User: The target is the probable L-asparaginase (ansA) of Deinococcus radiodurans: MPASLPRLALIHTGGTIASRPSPDGRGLTPQTPPALPGLEGVQVSEHQPFNLPSPHVTPAHMQQLAHLIEQLAGGHDAVVVTHGTDTLEETAFFLHLCLPAGLPVVLTGSMRHAEEVSWDGPGNLLDAAQVALCPQTAGRGPLVVFGGDIFDARTVTKVHTSAVDAFGGYPGPIGRIDRTAAGPQVHYFARPEPRPTFRPVTLERRVEILYAYAGWQGEGYAGALERADGLVIAALGTGNLPPELLPLIAATDKPVVLATRTHAGPILPVYGYAGGGATLVEAGAIPASFLNAHKARLLLLVLLNLGASREDIRRVFTQGVF

The starting minibinder is: SKVTIELRVDSPEEARKILWEILYLAMKYGAEVTFYIRNGKVTFYIEVNDPEEAERIAEEIKKLAEELGLKVEVEVREKE

This is the structural model for those sequences.
Amino acid sequence: MPASLPRLALIHTGGTIASRPSPDGRGLTPQTPPALPGLEGVQVSEHQPFNLPSPHVTPAHMQQLAHLIEQLAGGHDAVVVTHGTDTLEETAFFLHLCLPAGLPVVLTGSMRHAEEVSWDGPGNLLDAAQVALCPQTAGRGPLVVFGGDIFDARTVTKVHTSAVDAFGGYPGPIGRIDRTAAGPQVHYFARPEPRPTFRPVTLERRVEILYAYAGWQGEGYAGALERADGLVIAALGTGNLPPELLPLIAATDKPVVLATRTHAGPILPVYGYAGGGATLVEAGAIPASFLNAHKARLLLLVLLNLGASREDIRRVFTQGVF
Amino acid sequence: SKVTIELRVDSPEEARKILWEILYLAMKYGAEVTFYIRNGKVTFYIEVNDPEEAERIAEEIKKLAEELGLKVEVEVREKE
Repeated sequence: MPASLPRLALIHTGGTIASRPSPDGRGLTPQTPPALPGLEGVQVSEHQPFNLPSPHVTPAHMQQLAHLIEQLAGGHDAVVVTHGTDTLEETAFFLHLCLPAGLPVVLTGSMRHAEEVSWDGPGNLLDAAQVALCPQTAGRGPLVVFGGDIFDARTVTKVHTSAVDAFGGYPGPIGRIDRTAAGPQVHYFARPEPRPTFRPVTLERRVEILYAYAGWQGEGYAGALERADGLVIAALGTGNLPPELLPLIAATDKPVVLATRTHAGPILPVYGYAGGGATLVEAGAIPASFLNAHKARLLLLVLLNLGASREDIRRVFTQGVF
Repeated sequence: SKVTIELRVDSPEEARKILWEILYLAMKYGAEVTFYIRNGKVTFYIEVNDPEEAERIAEEIKKLAEELGLKVEVEVREKE
């Protein structure tokens, strides 16, 4: 058999890209998966492990998807995943943690549905397929492609509720795809980085997120800590909390990870007042580096399910081993 | 062409003592690492493209395990 044609696995999971207005007018419902626009010279297989709006996707669904991608790896050169946009960045990051970097995996979705005049589904899907098949994509791990931008799974986030260009993040895209008279051109601004692959057998551990605000005195902390094996706190600024949290964090051996409620920037534990980031880290809190709260939660979840100690968890987060 | 170093550790508790060092070593050599917990034991798989690098990594792992007081099994296999 000649080995001439690239083999692409297209995996549908749902979202607006796979939704239509219901015939009864009650809003969008999951429907037929989108068709891949004409992509000449590529063998496409299609798969649908689930068809869910992204708010219904769980880490168990993400693990199911990871297993399917691994099953497909031997028979394909690349994978494209369609996904709803509300949790797309979480699925992307989970796959980044749990899949080896060799097989290109590109996630995308749409902000508009197929019956809208300017719907973005076909363009995003074609861009994702072309990026996934680009030789320069190999070894980069899972990526998000949206609106012509290529994003690292660690940093990408949805930054607007309704704009067609809804995806961004700090520090921004790592590449672009542009269409030219000579065809699509893919450009990367960063080199691929080596990274570990984590393989939890189960996801039975529990990680909860708490959100800090002005005047918070630790309401909900004790109950969350009792129920959870670890916590993430979306803290203030560079990783600061009200003073009441300091003794609470000092009193537990369970991992407590500090992310920020701030739009962008890493945790910088430099403030020495009671509840300042330096005091929290001294008391045992773990800075999330640049991960936002919900990505920090996924990393912590994966590490806990692998039996990692608090010190191992600290090393992974603080040294960027992900 | 790939060579796999298989590191077997007797418990998740012992695996925790070496986990970060294995992950850091993987970054140093650009190696892929996976690990599983099965029947209370932990197995790490470290994949590289070069048999000489695999031997160096295996020796570094044995040294790390000895320094940490861990009883481990290390095996190097060529992937077909």

Model: Every structure and binding outcome here comes from computation rather than experiment.

User: Is changing binder threonine 34 to glutamate and tyrosine 45 to threonine favourable or unfavourable for binding?

Model: These strand residues have no dependable contacts, since the starting binder cannot be placed reliably on the target. The pair looks neutral in the predictions, and placement stays uncertain.

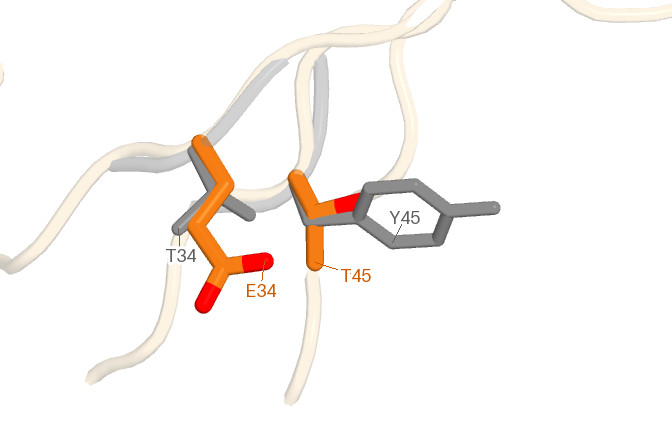
Threonine 34 to glutamate and tyrosine 45 to threonine are overlaid, old side chains gray and new orange, with target residues, otherwise blue, too distant to draw. Only one of the repeated predictions is pictured each time, with dashes for its possible hydrogen bonds; some don't hold up in repeat predictions, and the text doesn't count them.

User: I need a binder at least as good as the start. Does changing glutamate 32 to tyrosine, threonine 34 to valine and tyrosine 45 to threonine clear that bar?

Model: None has an identifiable partner beforehand. The variant matches the start, but only by being predicted equally poor, still without a settled position.

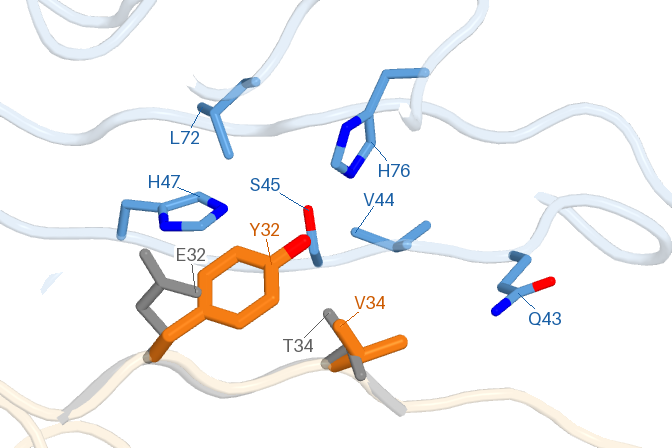
Glutamate 32 to tyrosine and threonine 34 to valine are overlaid near target Gln43, Val44, Ser45 and His47.

User: Does changing leucine 23 to isoleucine and methionine 27 to tyrosine reduce binding?

Model: Both sit in the binder's first helix, without trustworthy contacts. Predicted binding holds at its poor level, and no convincing interface emerges.

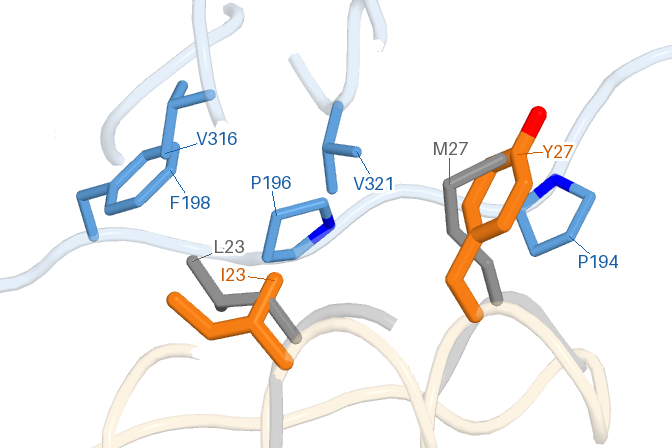
Leucine 23 to isoleucine and methionine 27 to tyrosine appear with target Pro196, Phe198 and Val321.

User: With tryptophan 20 to glutamine, does the binder become less sticky?

Model: This helix residue's partners are also uncertain. The variant is modelled as equally weak and hard to place, so the start remains the best design so far.

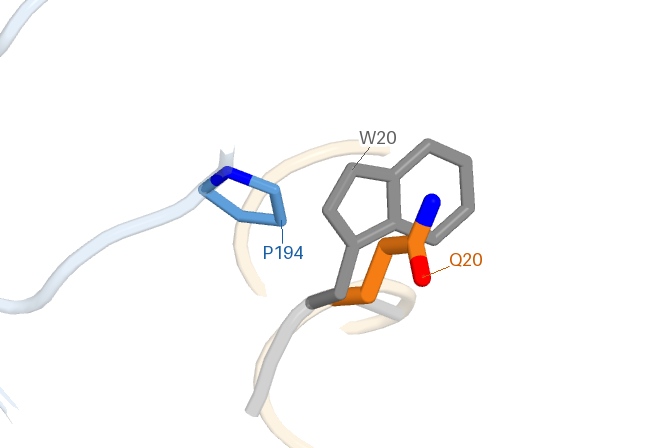
Tryptophan 20 to glutamine is overlaid near target Pro194.

User: True or false: leucine 23 to isoleucine with tyrosine 24 to phenylalanine would cost some binding.

Model: Neither helix residue has reliable contacts beforehand. False; predicted binding improves greatly, and both changes carry forward. Ile23 rests against target Pro196, while Phe24 meets target Arg315, Val316, Gln319 and Val321. Losing the hydroxyl may let the ring settle against the valines without burying a polar group. Ile23 brings no rescue when paired with Tyr27, but neither change here is tested alone.

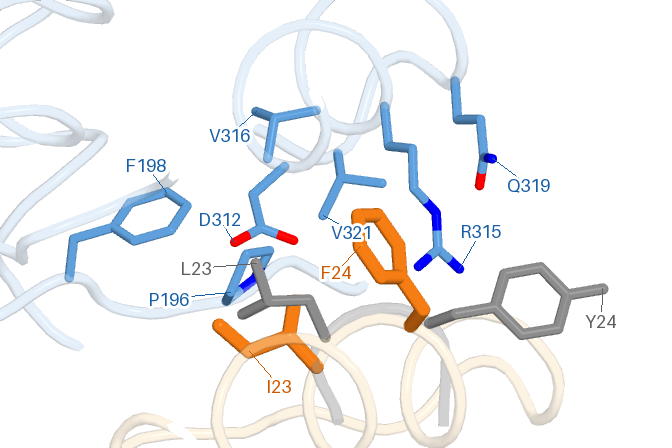
Tyrosine 24 to phenylalanine and leucine 23 to isoleucine appear with target Pro196, Arg315, Val316 and Val321.

User: Is tyrosine 45 to tryptophan favourable or unfavourable?

Model: Tyr45, on the binder's third strand, makes no lasting target contact. The change is predicted to be neutral and is dropped. Tryptophan finds no partner either, which probably explains this. Binder Thr34 switches its hydrogen bond from target Arg199 to the backbone of target Thr197.

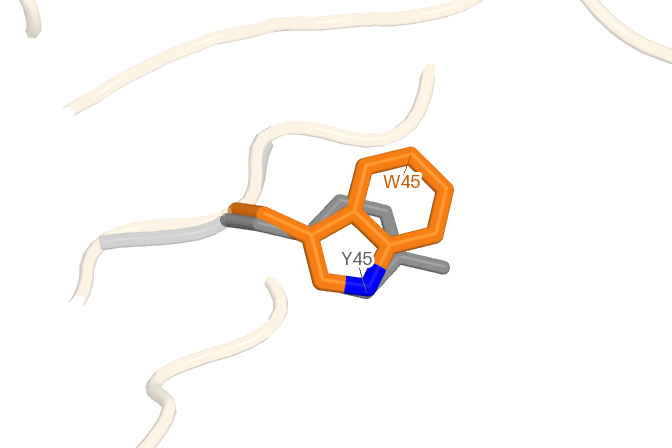
Tyrosine 45 to tryptophan appears with no target residue in range.

User: Is the methionine 27 to tryptophan variant at least as good as the best design so far?

Model: Met27 touches target Pro194, Arg195, Pro196 and Val321. The variant surpasses that design in predicted binding and is kept. Trp27 lies against target Pro196, Gly320 and Val321, while binder Ile23 gains target Phe198 and binder Phe24 gains target Asp312. The broad indole ring probably covers this nonpolar patch better and helps seat the helix.

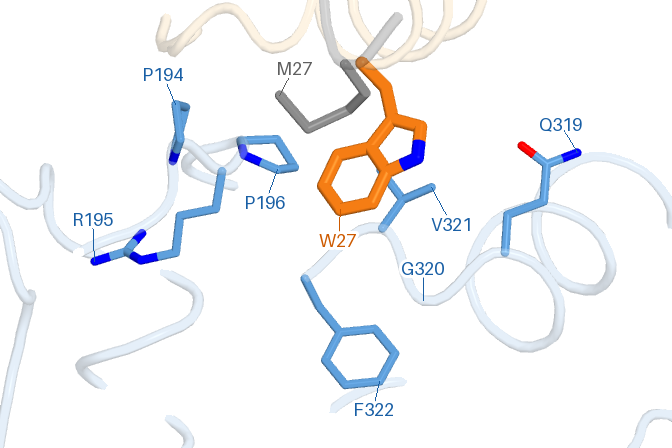
Methionine 27 to tryptophan appears with target Pro196, Gly320 and Val321.

User: Does changing valine 33 to lysine and phenylalanine 35 to arginine reduce binding?

Model: On the binder's second strand, Val33 touches target Pro196 and shares a backbone hydrogen bond with target Thr197. Phe35 lies against target Arg199 and hydrogen-bonds to it through the backbone. Yes, predicted binding falls sharply, and the variant is dropped. The binder can no longer be placed reliably, perhaps because two positive charges replace hydrophobic packing near a target arginine.

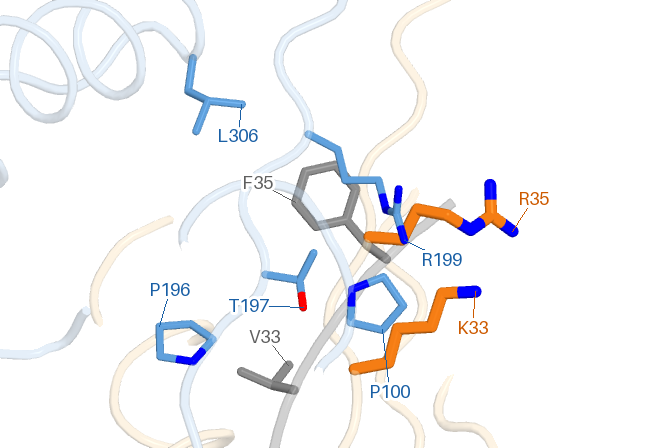
Valine 33 to lysine and phenylalanine 35 to arginine appear with target Pro196, Thr197, Arg199 and Leu306.

User: With threonine 34 to glutamate and glutamate 47 to arginine, is the binder less sticky?

Model: Thr34 touches target Thr197, while binder Glu47 has no steady partner. No, it is modelled as about equally sticky, and neither change is kept. Glu34 only grazes target Pro100, Thr197 and Arg199, perhaps too lightly to help. Binder Arg47 stays unengaged, and Ile23 loses target Phe198.

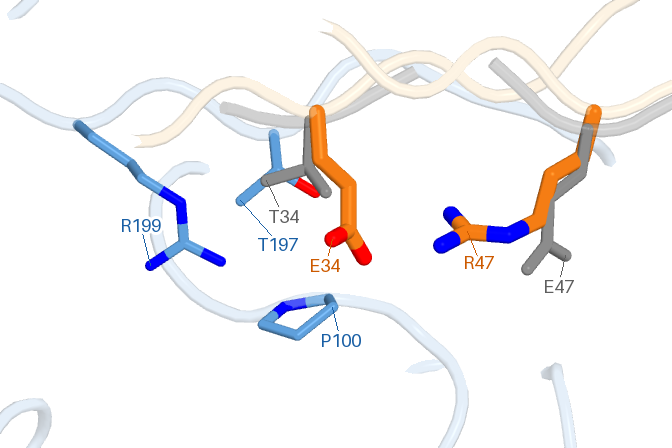
Threonine 34 to glutamate and glutamate 47 to arginine appear with target Pro100, Thr197 and Arg199.

User: True or false: tryptophan 27 to tyrosine, threonine 34 to glutamate and tyrosine 45 to threonine would cost some binding.

Model: Trp27 covers target Pro196, Gly320 and Val321, Thr34 touches target Thr197, and Tyr45 has no stable contact. True; the predicted loss is large, so the variant is dropped. Tyr27 keeps target Val321 and hydrogen-bonds to the backbone of target Gln319, but loses the proline and glycine. Glu34 forms a salt bridge with target Arg199, and Thr45 stays unengaged. Lost tryptophan packing plausibly outweighs the new polar bonds, though Thr45 could also contribute.

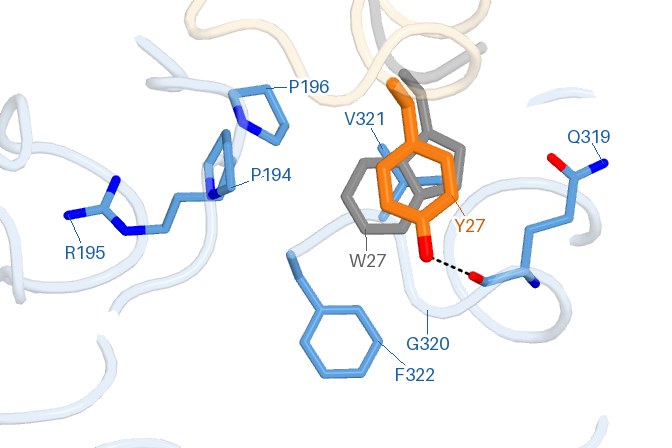
Tryptophan 27 to tyrosine appears with target Pro196, Gln319, Gly320 and Val321.

User: Is changing leucine 7 to phenylalanine, glycine 30 to asparagine and threonine 34 to glutamine favourable or unfavourable?

Model: Leu7, on the first strand, has no steady target partner, loop residue Gly30 brushes target Pro194, and Thr34 meets target Thr197. The combination looks neutral in the predictions and is dropped. Asn30 settles against target Pro194, Gln34 hydrogen-bonds to target Arg199, and Phe7 stays unengaged. The contacts don't explain why nothing is gained.

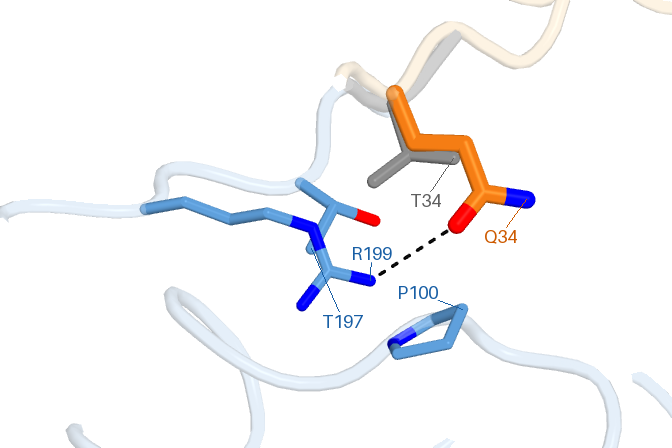
Threonine 34 to glutamine appears with target Pro100, Thr197 and Arg199.

User: Does changing leucine 7 to phenylalanine, threonine 34 to glutamate and valine 42 to isoleucine at least match the best design so far?

Model: Of these, only Thr34 consistently touches the target, at Thr197. Yes, the variant is predicted to surpass it slightly, and all three changes carry forward. Glu34 meets target Pro100 and forms a salt bridge with target Arg199. Binder Leu19 gains target Leu306, and binder Phe35 gains target Phe198 and Leu306. Phe7 and Ile42 make no lasting target contact but may adjust the binder's internal packing. Glu34 also occurs in neutral and worse variants, so it cannot take the credit alone.

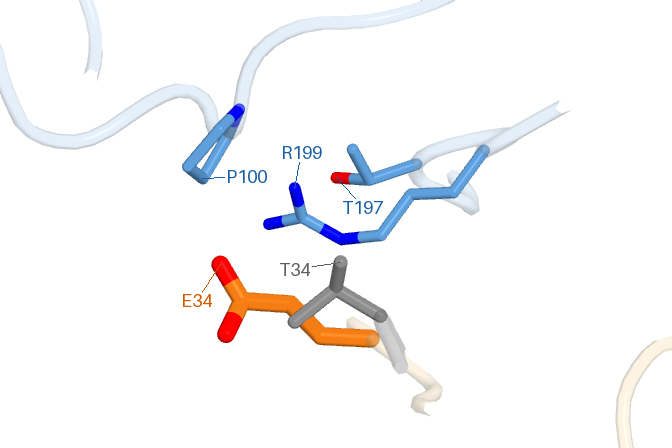
Threonine 34 to glutamate appears with target Pro100, Thr197 and Arg199.

User: Does changing glutamate 34 to methionine and tyrosine 36 to tryptophan reduce binding?

Model: Glu34 touches target Pro100 and pairs with target Arg199, which Tyr36 both leans on and hydrogen-bonds to. Yes, predicted binding falls, and the variant is dropped. Met34 touches target Pro100 and Thr197, and Trp36 still meets the arginine, but both polar bonds vanish, a likely cause. Binder Leu19 and Ile23 also lose packing, and new hydrogen bonds from binder Arg16 and Glu32 to the target backbone apparently don't compensate.

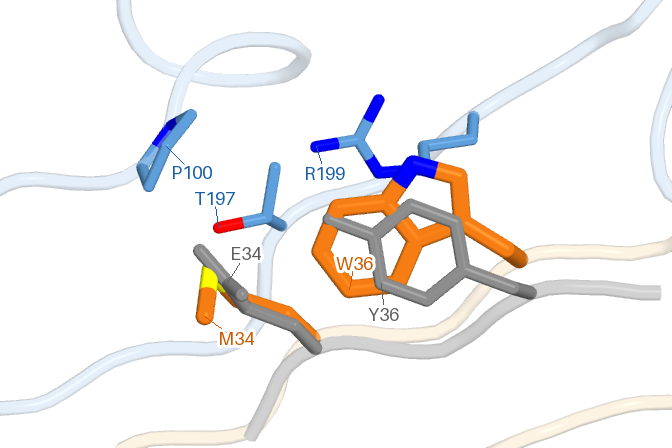
Glutamate 34 to methionine and tyrosine 36 to tryptophan appear with target Pro100, Thr197 and Arg199.

User: With glutamate 6 to threonine, tyrosine 45 to tryptophan and glutamate 47 to arginine, is the binder less sticky?

Model: None of these strand residues steadily touches the target. No, predicted stickiness is about the same, and the changes are dropped. The replacements also stay unengaged, which may be why, although binder Tyr36 loses its hold on target Arg199.

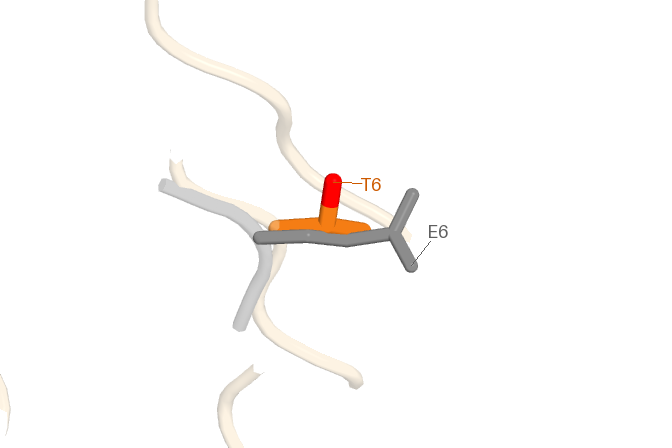
Glutamate 6 to threonine appears with no target residue in range.

User: Which design is best overall?

Model: It carries Phe7, Ile23, Phe24, Trp27, Glu34 and Ile42, and is predicted to bind far better than the start, with moderate confidence in its interface: SKVTIEFRVDSPEEARKILWEIIFLAWKYGAEVEFYIRNGKITFYIEVNDPEEAERIAEEIKKLAEELGLKVEVEVREKE

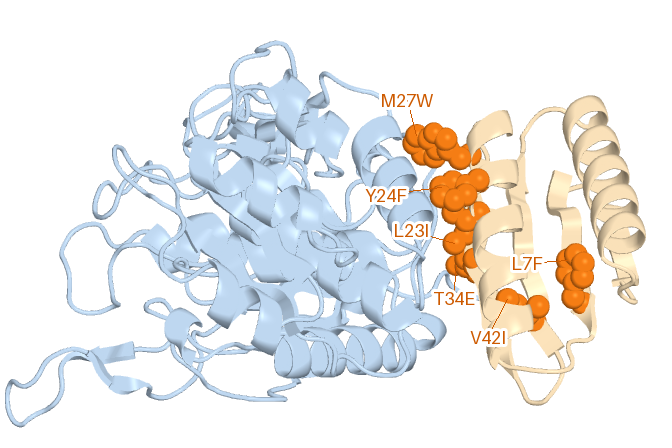
The final complex shows the target pale blue, the binder pale orange and the changed side chains as orange spheres.

User: What does this target want from a binder?

Model: The predictions favour a hydrophobic helix face, with aliphatic Ile23 against target Pro196 and Phe198, aromatic Phe24 against target Val316 and Val321, and broad Trp27 over target Pro196, Gly320 and Val321. Binder Leu19 and Trp20 extend that face to target Leu306.

On the neighbouring strand, they favour nonpolar Val33 and Phe35, with the valine's backbone bonded to target Thr197. Acidic Glu34 and hydrogen-bonding Tyr36 suit target Arg199, though bonds to that arginine guarantee no gain. The predictions argue against positive charges at binder positions 33 and 35 together, against removing both polar partners of the arginine, and probably against shrinking Trp27.